# Antibody Fv design against a Fulvivirga DUF6686 family protein

Target, a DUF6686 family protein from Fulvivirga (possibly one domain of it): MNCNIETLIVTKNGAITQCRDCQRIGFTFKNLLIGFDPDQFVGFGRFLSRINFEKHCIRHSAKPPYLIINTCHHDIQFALFREEFEEFRDMAQQAKLMLEVLGILGPC

Starting Fv, numbered sequentially along each chain: VH: QVQLVESGGGLVKPGGSLRLSCAASGFTISSNVMNWVRQAPGKGLEWVGRIRSKGRGYTTDHAAPVKGRFAISRDDSENTLYLQMNSLKTEDTAVYYCTTALRGYDGDKPTVVAVWGQGTMVTVSS VL: DIQMTQSPSSLSASVGDRVTITCRAGQSIEKLLNWYQQKPGKAPKLLIYAASILQSGVPSRFSGSGSGTDFTLTISSLQREDFATYYCQQFSGLPSFGGGTKVEIK

Co-folded model of the target and the binder:
């Protein structure tokens, strides 16, 4: 089944898309694609906005600090450096705003 | 290219009814939220109501002044939005616009494109 | 319904002036606000969506800012074609417009 995929945002390392037919949202970052229903996507974006990188990052003397982000699959996690996390979070916020402007998420 | 065109406006007496149409061309409305907005002569913009896509159950919302008197419908196969106006009052006198937001691109960059019709005049007068 | 208070209702300015128009929402609307320009006899034109994102083709002298309850539209250097009426519109609840700001030549 072919979805009519439309792009909500494109960045250096990823993109967020939505199928016009089924409304599912695809969040691609580097080599990983995660699918969401719209409500799940909004919740994920809200979760990302609450993260304090300095407070929650893992520090290791041999490499830069990184942040672990859980997915809905407990065996799969993102490990993101600061700039990657900032890009990842900002993508989610901009896609959410685009969907709200288009009236797809809608209040309530 | 992309276009919305309203029709069906005219002169009607208080208590009368009128049905406005909004025909879309250059895009299909099937996945879009469609809105009606009005503007009384010399006054500001006033949102009238909206109808959601089929995927959102064709649900509608209306502004308080028109609730119960106006009904919004759509025919996606005819690519057309409708506004049924009943029990019209003189304060309903306005230019009526249909409008929607589309997904667009500026080069490869995603953006929003707002589409507005030219408006159709409804005059409610004795 | 979310009340939108737009000010000023009108202003006079000269070409080259910096113009600031404000909207205040009666409750937080996050960034769910659009700005429109309307010239006499024409349909409104979207300038800015989501408080700060410039619509494609809109000159960079237009900018929007704000979040929550207080929002501004700024024209950094007013041009002859910018004399128009400007409206904010929230879409956090049932959509509603501000009362408009007519920008007139001095």
């Amino acid at each position: 089944m072919n979805c009519n995929i439309e792009t909500l945002i494109v960045t250096k390392n990823g993109a967020i898309t939505q199928c016009r037919d089924c409304q599912r949202i695809g969040f691609t970052f580097k080599n990983l694609l995660i699918g969401f229903d719209p409500d799940q996507f909004v919740g994920f974006g809200r979760f990302l906005s609450r993260i304090n990188f300095e407070k929650h990052c893992i520090r290791h003397s041999a490499k830069p600090p990184y942040l672990i982000i859980n997915t809905c699959h407990h065996d799969i996690q993102f490990a993101l450096f600061r700039e990657e996390f900032e890009e990842f979070r900002d993508m989610a916020q901009q896609a959410k705003l685009m969907l709200e402007v288009l009236g797809i998420l809608g209040p309530c | 290219q992309v276009q919305l065109v309203e029709s069906g406006g005219g002169l009607v007496k208080p208590g009368g009814s009128l049905r406005l149409s909004c025909a879309a061309s250059g895009f299909t409305i099937s996945s879009n939220v469609m809105n009606w907005v009005r503007q009384a002569p010399g006054k500001g913009l006033e949102w009238v109501g909206r109808i959601r896509s089929k995927g959102r159950g064709y649900t509608t919302d209306h502004a308080a002044p028109v609730k119960g008197r106006f009904a919004i419908s759509r025919d996606d196969s005819e690519n057309t939005l409708y506004l049924q106006m009943n029990s019209l009052k003189t304060e309903d006198t306005a230019v009526y616009y249909c409008t929607t937001a589309l997904r667009g691109y500026d080069g490869d960059k995603p953006t929003v494109v707002a589409v507005w019709g030219q408006g159709t005049m409804v005059t409610v007068s004795s | 319904d979310i009340q939108m208070t737009q000010s000023p209702s009108s202003l006079s300015a000269s070409v080259g002036d910096r113009v600031t128009i404000t909207c205040r929402a009666g409750q937080s609307i996050e960034k769910l606000l659009n700005w429109y320009q309307q010239k006499p006899g024409k349909a409104p034109k979207l300038l800015i969506y989501a408080a700060s994102i410039l619509q494609s083709g809109v000159p960079s002298r237009f900018s929007g800012s704000g979040s929550g309850t207080d929002f501004t539209l700024t024209i950094s250097s007013l041009q002859r074609e910018d004399f128009a009426t400007y409206y904010c519109q929230q879409f956090s609840g049932l959509p509603s417009f501000g009362g408009g700001t007519k920008v007139e030549i001095k």

All structures and outcomes here are a model's predictions, and none has been verified by measurement.

## CDR-H3 and the light-chain surface

The first mutant carries three heavy-chain swaps: R to G at position 50, R to K at 103 and V to L at 112. The predicted effect on binding is strongly unfavorable. In the starting parent sequence, heavy-chain R103 forms a salt bridge with target E6 and a hydrogen bond to Q18. Heavy-chain V112 rests on target M98, V101 and L102, while R50 only grazes target P107. The mutant cannot be placed reliably, so no single swap can be blamed.

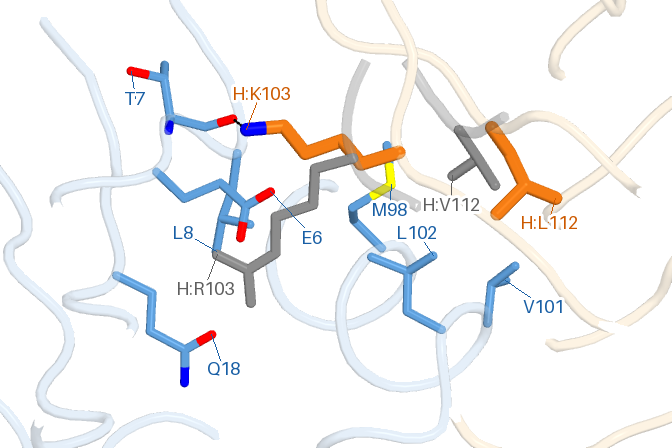
Heavy-chain R to K at 103 and V to L at 112 near target E6, Q18, M98, V101 and L102, with old side chains gray, new ones orange and target residues blue. In every panel, a dashed line is a polar contact in that particular model; some don't hold up in repeat predictions, and the text doesn't count them.

The next mutant changes light-chain L to E at position 32, F to Y at 91 and S to I at 92. In short, the prediction is much worse. Light-chain L32 and F91 originally lie against target E100, with F91 also touching V101, and S92 brushes target P107. No dependable pose emerges. A new acid beside target E100 might be repelled, though that swap is not isolated.

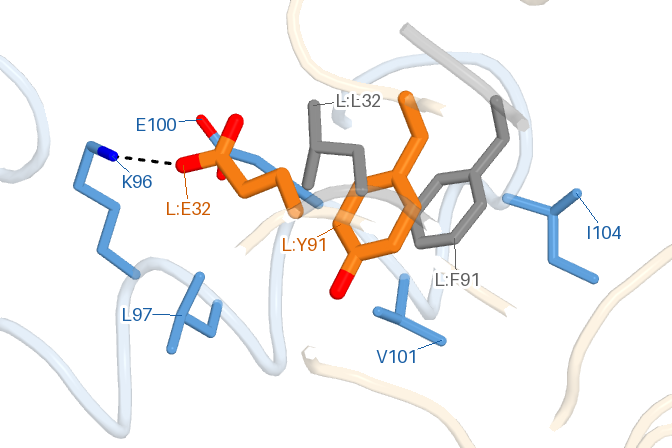
Light-chain L to E at 32 and F to Y at 91 near target E100 and V101.

With heavy-chain Y to H at position 105, the Fv is predicted to bind about as tightly as the parent sequence. The tyrosine lies against target T7 and hydrogen-bonds to its backbone, whereas histidine makes no lasting contact. Those interactions seem to contribute little here. The swap is not kept.

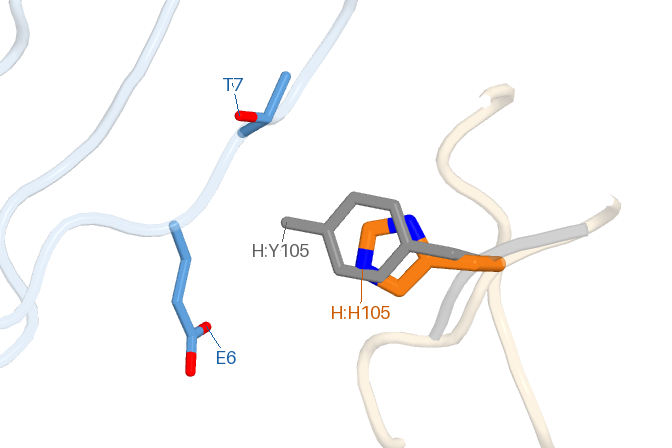
Heavy-chain Y to H at 105 beside target E6 and T7.

When heavy-chain Y to K at position 105 is paired with light-chain A to M at 50, the modelled interaction suffers. The original residues touch target T7 and L97 respectively, and the mutant's placement is uncertain. Since histidine is tolerated at 105, loss of the tyrosine alone is an unlikely explanation. The added charge or the longer methionine could be responsible.

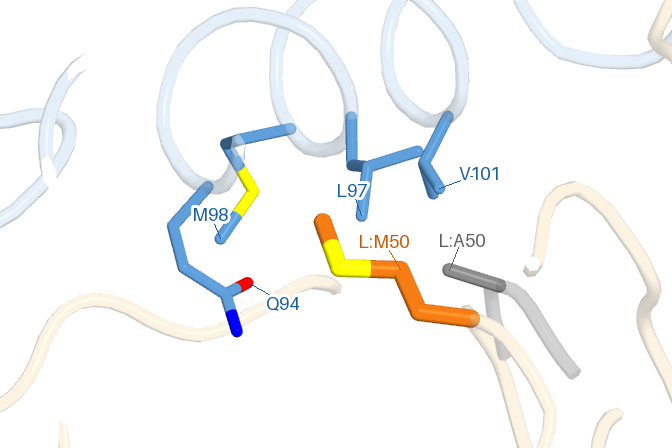
Light-chain A to M at 50 near target L97, M98 and V101.

Predicted binding after heavy-chain S to F at position 31 and light-chain Y to F at 49 is about the same. Heavy-chain F31 leans on target R20, which serine only skims. Light-chain F49, a framework residue, keeps the contact with target V101 and adds M98. The extra contact brings no evident gain, and the parent sequence stays.

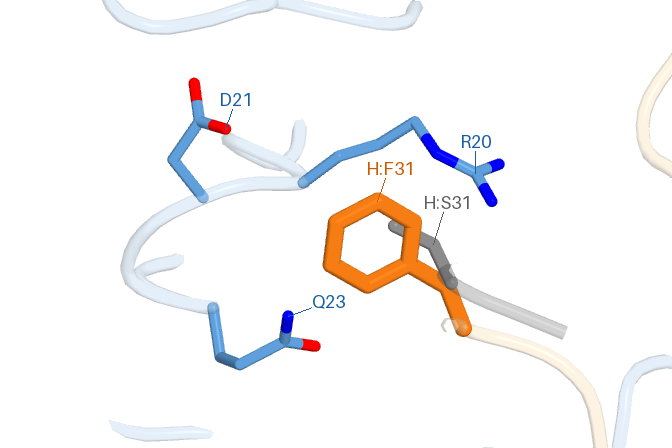
Heavy-chain S to F at 31 near target R20, D21 and Q23.

Another mutant combines heavy-chain Y to F at position 105 and P to K at 110 with light-chain Y to F at 49. The computed effect is unfavorable. No trustworthy pose shows what becomes of the old contacts with target T7, L8, I9 and V101. Suspicion falls on heavy-chain 110, where a flexible, charged residue replaces a rigid ring lying along the target's T7–I9 strand. The other two positions have already tolerated change.

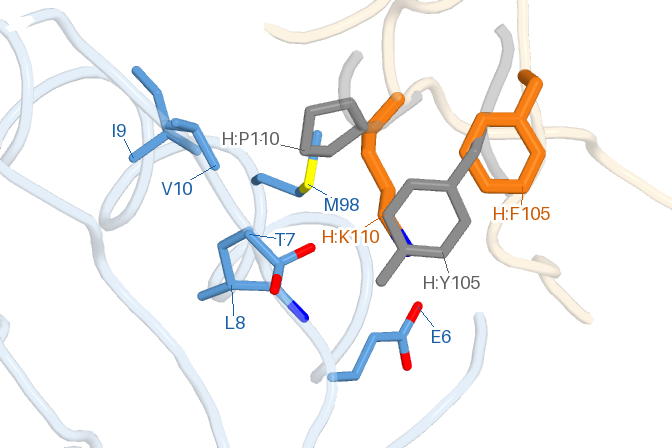
Heavy-chain P to K at 110 and Y to F at 105 along target E6 to V10.

Heavy-chain R to F at position 103 and T to I at 111 come with light-chain F to W at 91. Summed up, the prediction is far worse. The swaps remove the salt bridge to target E6, enlarge a residue that just reaches target M98, and put a bigger ring by target E100 and V101. Without a reliable pose, their effects cannot be separated.

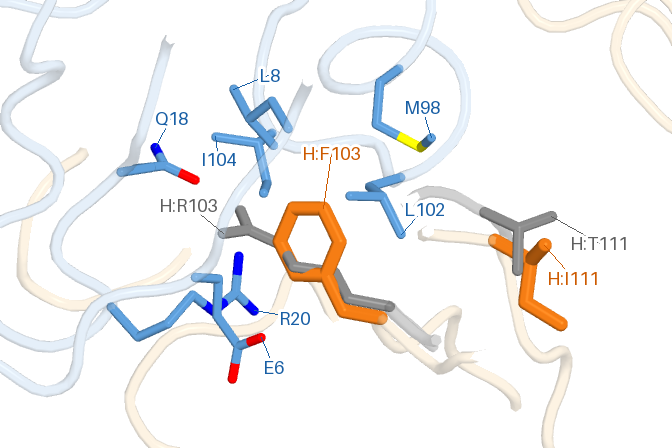
Heavy-chain R to F at 103 and T to I at 111 near target E6, L8, M98 and L102.

## CDR-H3 along the target's N-terminal strand

With heavy-chain R to P at position 103 alone, the Fv is predicted to bind more tightly. Proline gives up the salt bridge to target E6 and the hydrogen bond to Q18, but still contacts E6 and L102 and adds R20. Heavy-chain Y105 gains a hydrogen bond to target E6, while light-chain E30 loses a salt bridge to target K96. The site evidently needs no positive charge, and proline may help by stiffening the loop. This mutant becomes the parent sequence.

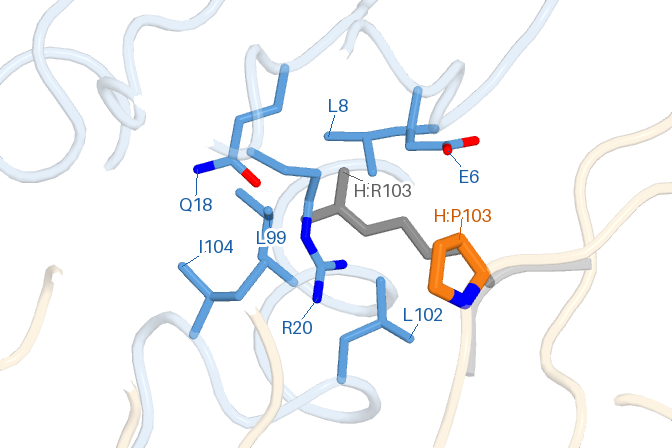
Heavy-chain R to P at 103 among target E6, Q18, R20 and L102.

After heavy-chain L to N at position 102 and P to L at 110, the predicted interaction suffers. Either residue at heavy-chain 102 only grazes target L102. At 110, proline spans target T7 through V10, whereas leucine touches just L8 and M98. Heavy-chain V112 also loses target M98, which light-chain Y49 picks up. Reduced coverage of the strand is a plausible cause, and both swaps are dropped.

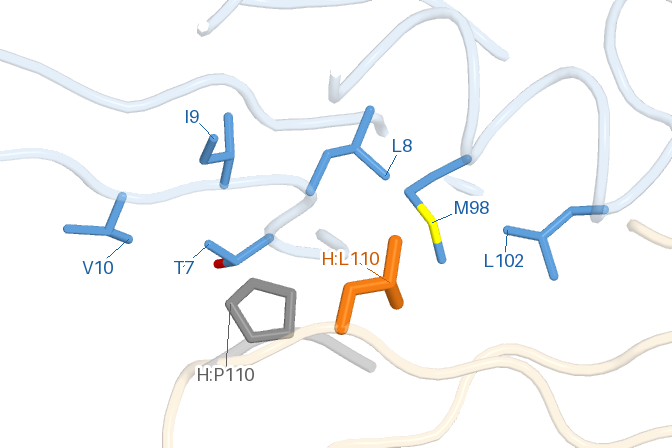
Heavy-chain P to L at 110 beside target T7 to V10 and M98.

## CDR-H1, CDR-H2 and the target's C-terminal loop

Modelled binding after heavy-chain V to Q at position 33 and R to Y at 52 is stronger. Glutamine keeps valine's contact with target G103 and adds a hydrogen bond to its backbone. Tyrosine settles on target G106 and P107, where arginine only brushes P107 and C108. Heavy-chain S31 also gains a hydrogen bond to target R20, and R56 gains contact with target G106. This glycine-rich loop plausibly suits backbone hydrogen bonds and flat rings. Both swaps enter the parent sequence.

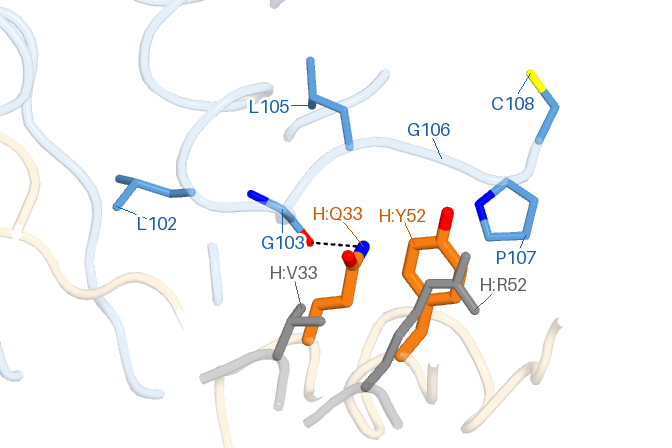
Heavy-chain R to Y at 52 and V to Q at 33 beside target G103, G106 and P107.

For heavy-chain R to S at position 56, the predicted effect is unfavorable. Arginine forms a salt bridge with target D39 and lies against G106. The short, neutral serine only skims target Q23, I104 and G106, and the pose shifts. Arginine's reach and charge probably anchor this edge, so it stays.

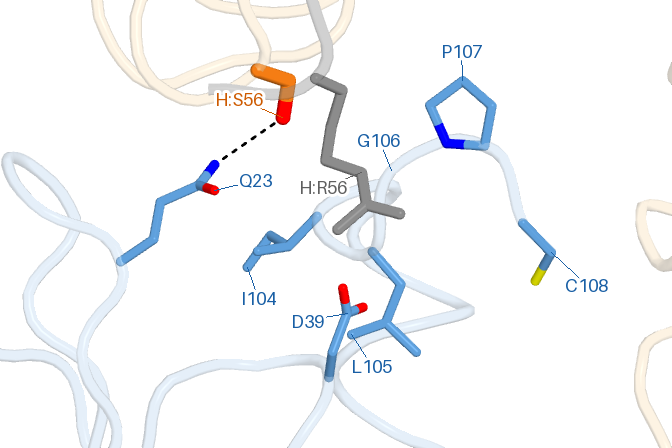
Heavy-chain R to S at 56 near target Q23, D39, I104 and G106.

## Around target V101 and L102, and the CDR-H2 rim

The prediction for heavy-chain P to K at position 103 with D to E at 108 is, in a word, worse. Lysine touches target E6, T7 and L102, but loses proline's contact with R20 and forms no salt bridge. Glutamate loses aspartate's faint contact with target V10. Hydrogen bonds from heavy-chain N32 to target R20 and from heavy-chain Y105 to target E6 also disappear, which may explain the decline. Neither swap is kept.

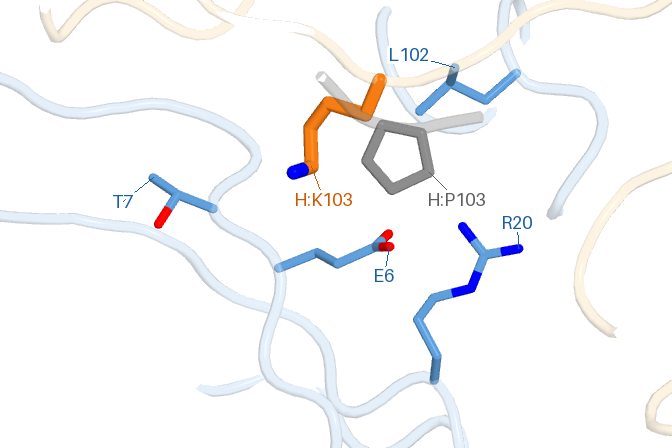
Heavy-chain P to K at 103 near target E6, T7, R20 and L102.

With heavy-chain G to A at position 55 and A to K at 101, the Fv is expected to bind more tightly. The new methyl at 55 meets target Q23, where glycine has no stable contact. Lysine at 101 lies against target V101, presumably through its hydrocarbon stem, whereas alanine touches target L102. A like-charge approach between light-chain E30 and target E100 also disappears. Any of these could help, and both swaps join the parent sequence.

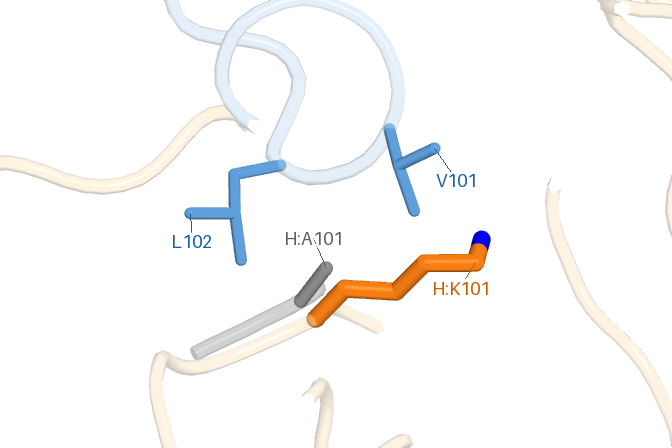
Heavy-chain A to K at 101 beside target V101 and L102.

With light-chain A to I at position 50 and F to W at 91, the computed interaction suffers. Isoleucine extends alanine's contact with target L97 to M98 and V101, but tryptophan hardly reaches target E100 and V101, where phenylalanine sits snugly. Light-chain L32 gains target L97, and light-chain E30 regains its salt bridge to target K96 while again approaching E100. The larger side chains may fit this helix less well. Both are discarded.

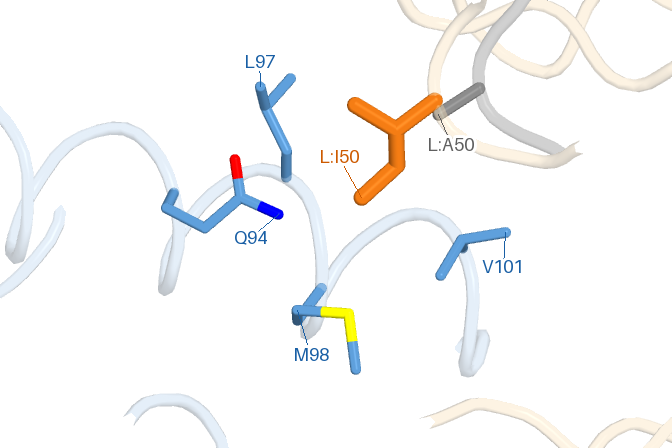
Light-chain A to I at 50 near target Q94, L97, M98 and V101.

Predicted binding after heavy-chain G to K at position 57, T to W at 59 and P to F at 103 is stronger. Neither residue at 57 holds a target contact. Tryptophan reaches target P107, which threonine does not engage. Phenylalanine keeps proline's contacts with target E6, R20 and L102 and adds T7, L8 and I104. Heavy-chain K101 gains target L102, while heavy-chain S31 packs less against target R20. The two rings probably bury more nonpolar surface, though neither is tested alone. The earlier setback with F103 may therefore reflect its companion swaps or its different parent sequence. All three swaps are kept.

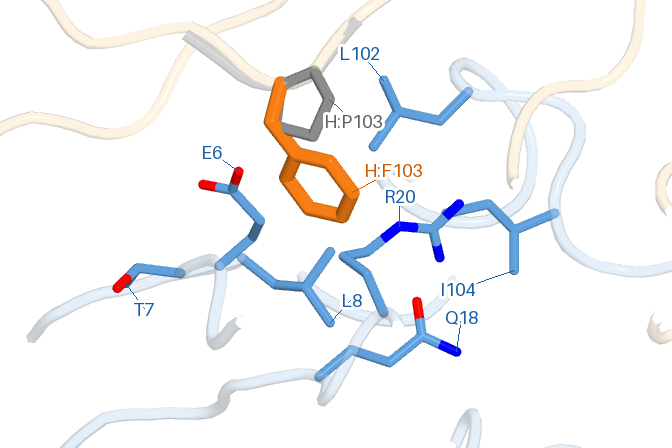
Heavy-chain P to F at 103 among target E6, T7, L8, R20, L102 and I104.

## What this target wants from a binder

The best design overall carries heavy-chain Q33, Y52, A55, K57, W59, K101 and F103 with an unchanged light chain. It has a confidently modelled interface and is predicted to bind far better than the start.

Final sequence: VH: QVQLVESGGGLVKPGGSLRLSCAASGFTISSNQMNWVRQAPGKGLEWVGRIYSKARKYWTDHAAPVKGRFAISRDDSENTLYLQMNSLKTEDTAVYYCTTKLFGYDGDKPTVVAVWGQGTMVTVSS VL: DIQMTQSPSSLSASVGDRVTITCRAGQSIEKLLNWYQQKPGKAPKLLIYAASILQSGVPSRFSGSGSGTDFTLTISSLQREDFATYYCQQFSGLPSFGGGTKVEIK

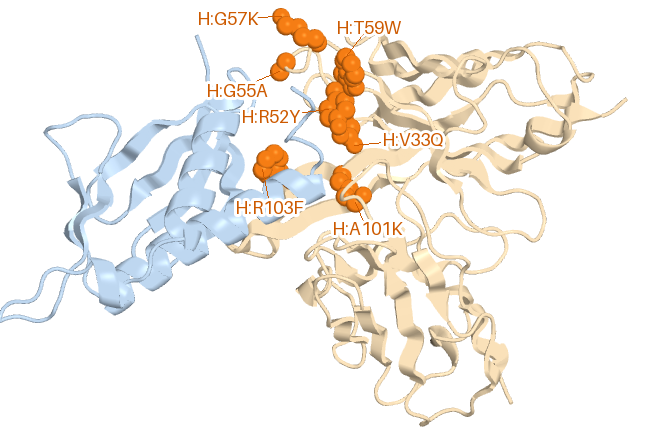
The whole final complex, with the target pale blue, the binder pale orange and side chains that differ from the start as orange spheres.

The predictions favor a nonpolar ring at heavy-chain 103, between the target's N-terminal strand and L102. Around it, they favor heavy-chain P110 along target T7–V10, V112 on target M98, V101 and L102, and the long stem of K101 on target V101 and L102. Heavy-chain Y105 hydrogen-bonds to the strand but appears replaceable in the starting design.

At the target's C-terminal loop, the favored combination is aromatic residues at heavy-chain 52 and 59 over target P107, with a backbone hydrogen-bonding partner at heavy-chain 33. Heavy-chain R56 supplies the salt bridge to target D39, and the small A55 meets target Q23.

The predictions argue against shortening heavy-chain R56 to serine. More tentatively, because these swaps appear only in combinations, they argue against lysine at heavy-chain 103, replacing heavy-chain P110, enlarging light-chain A50 or F91, and adding an acid beside target E100.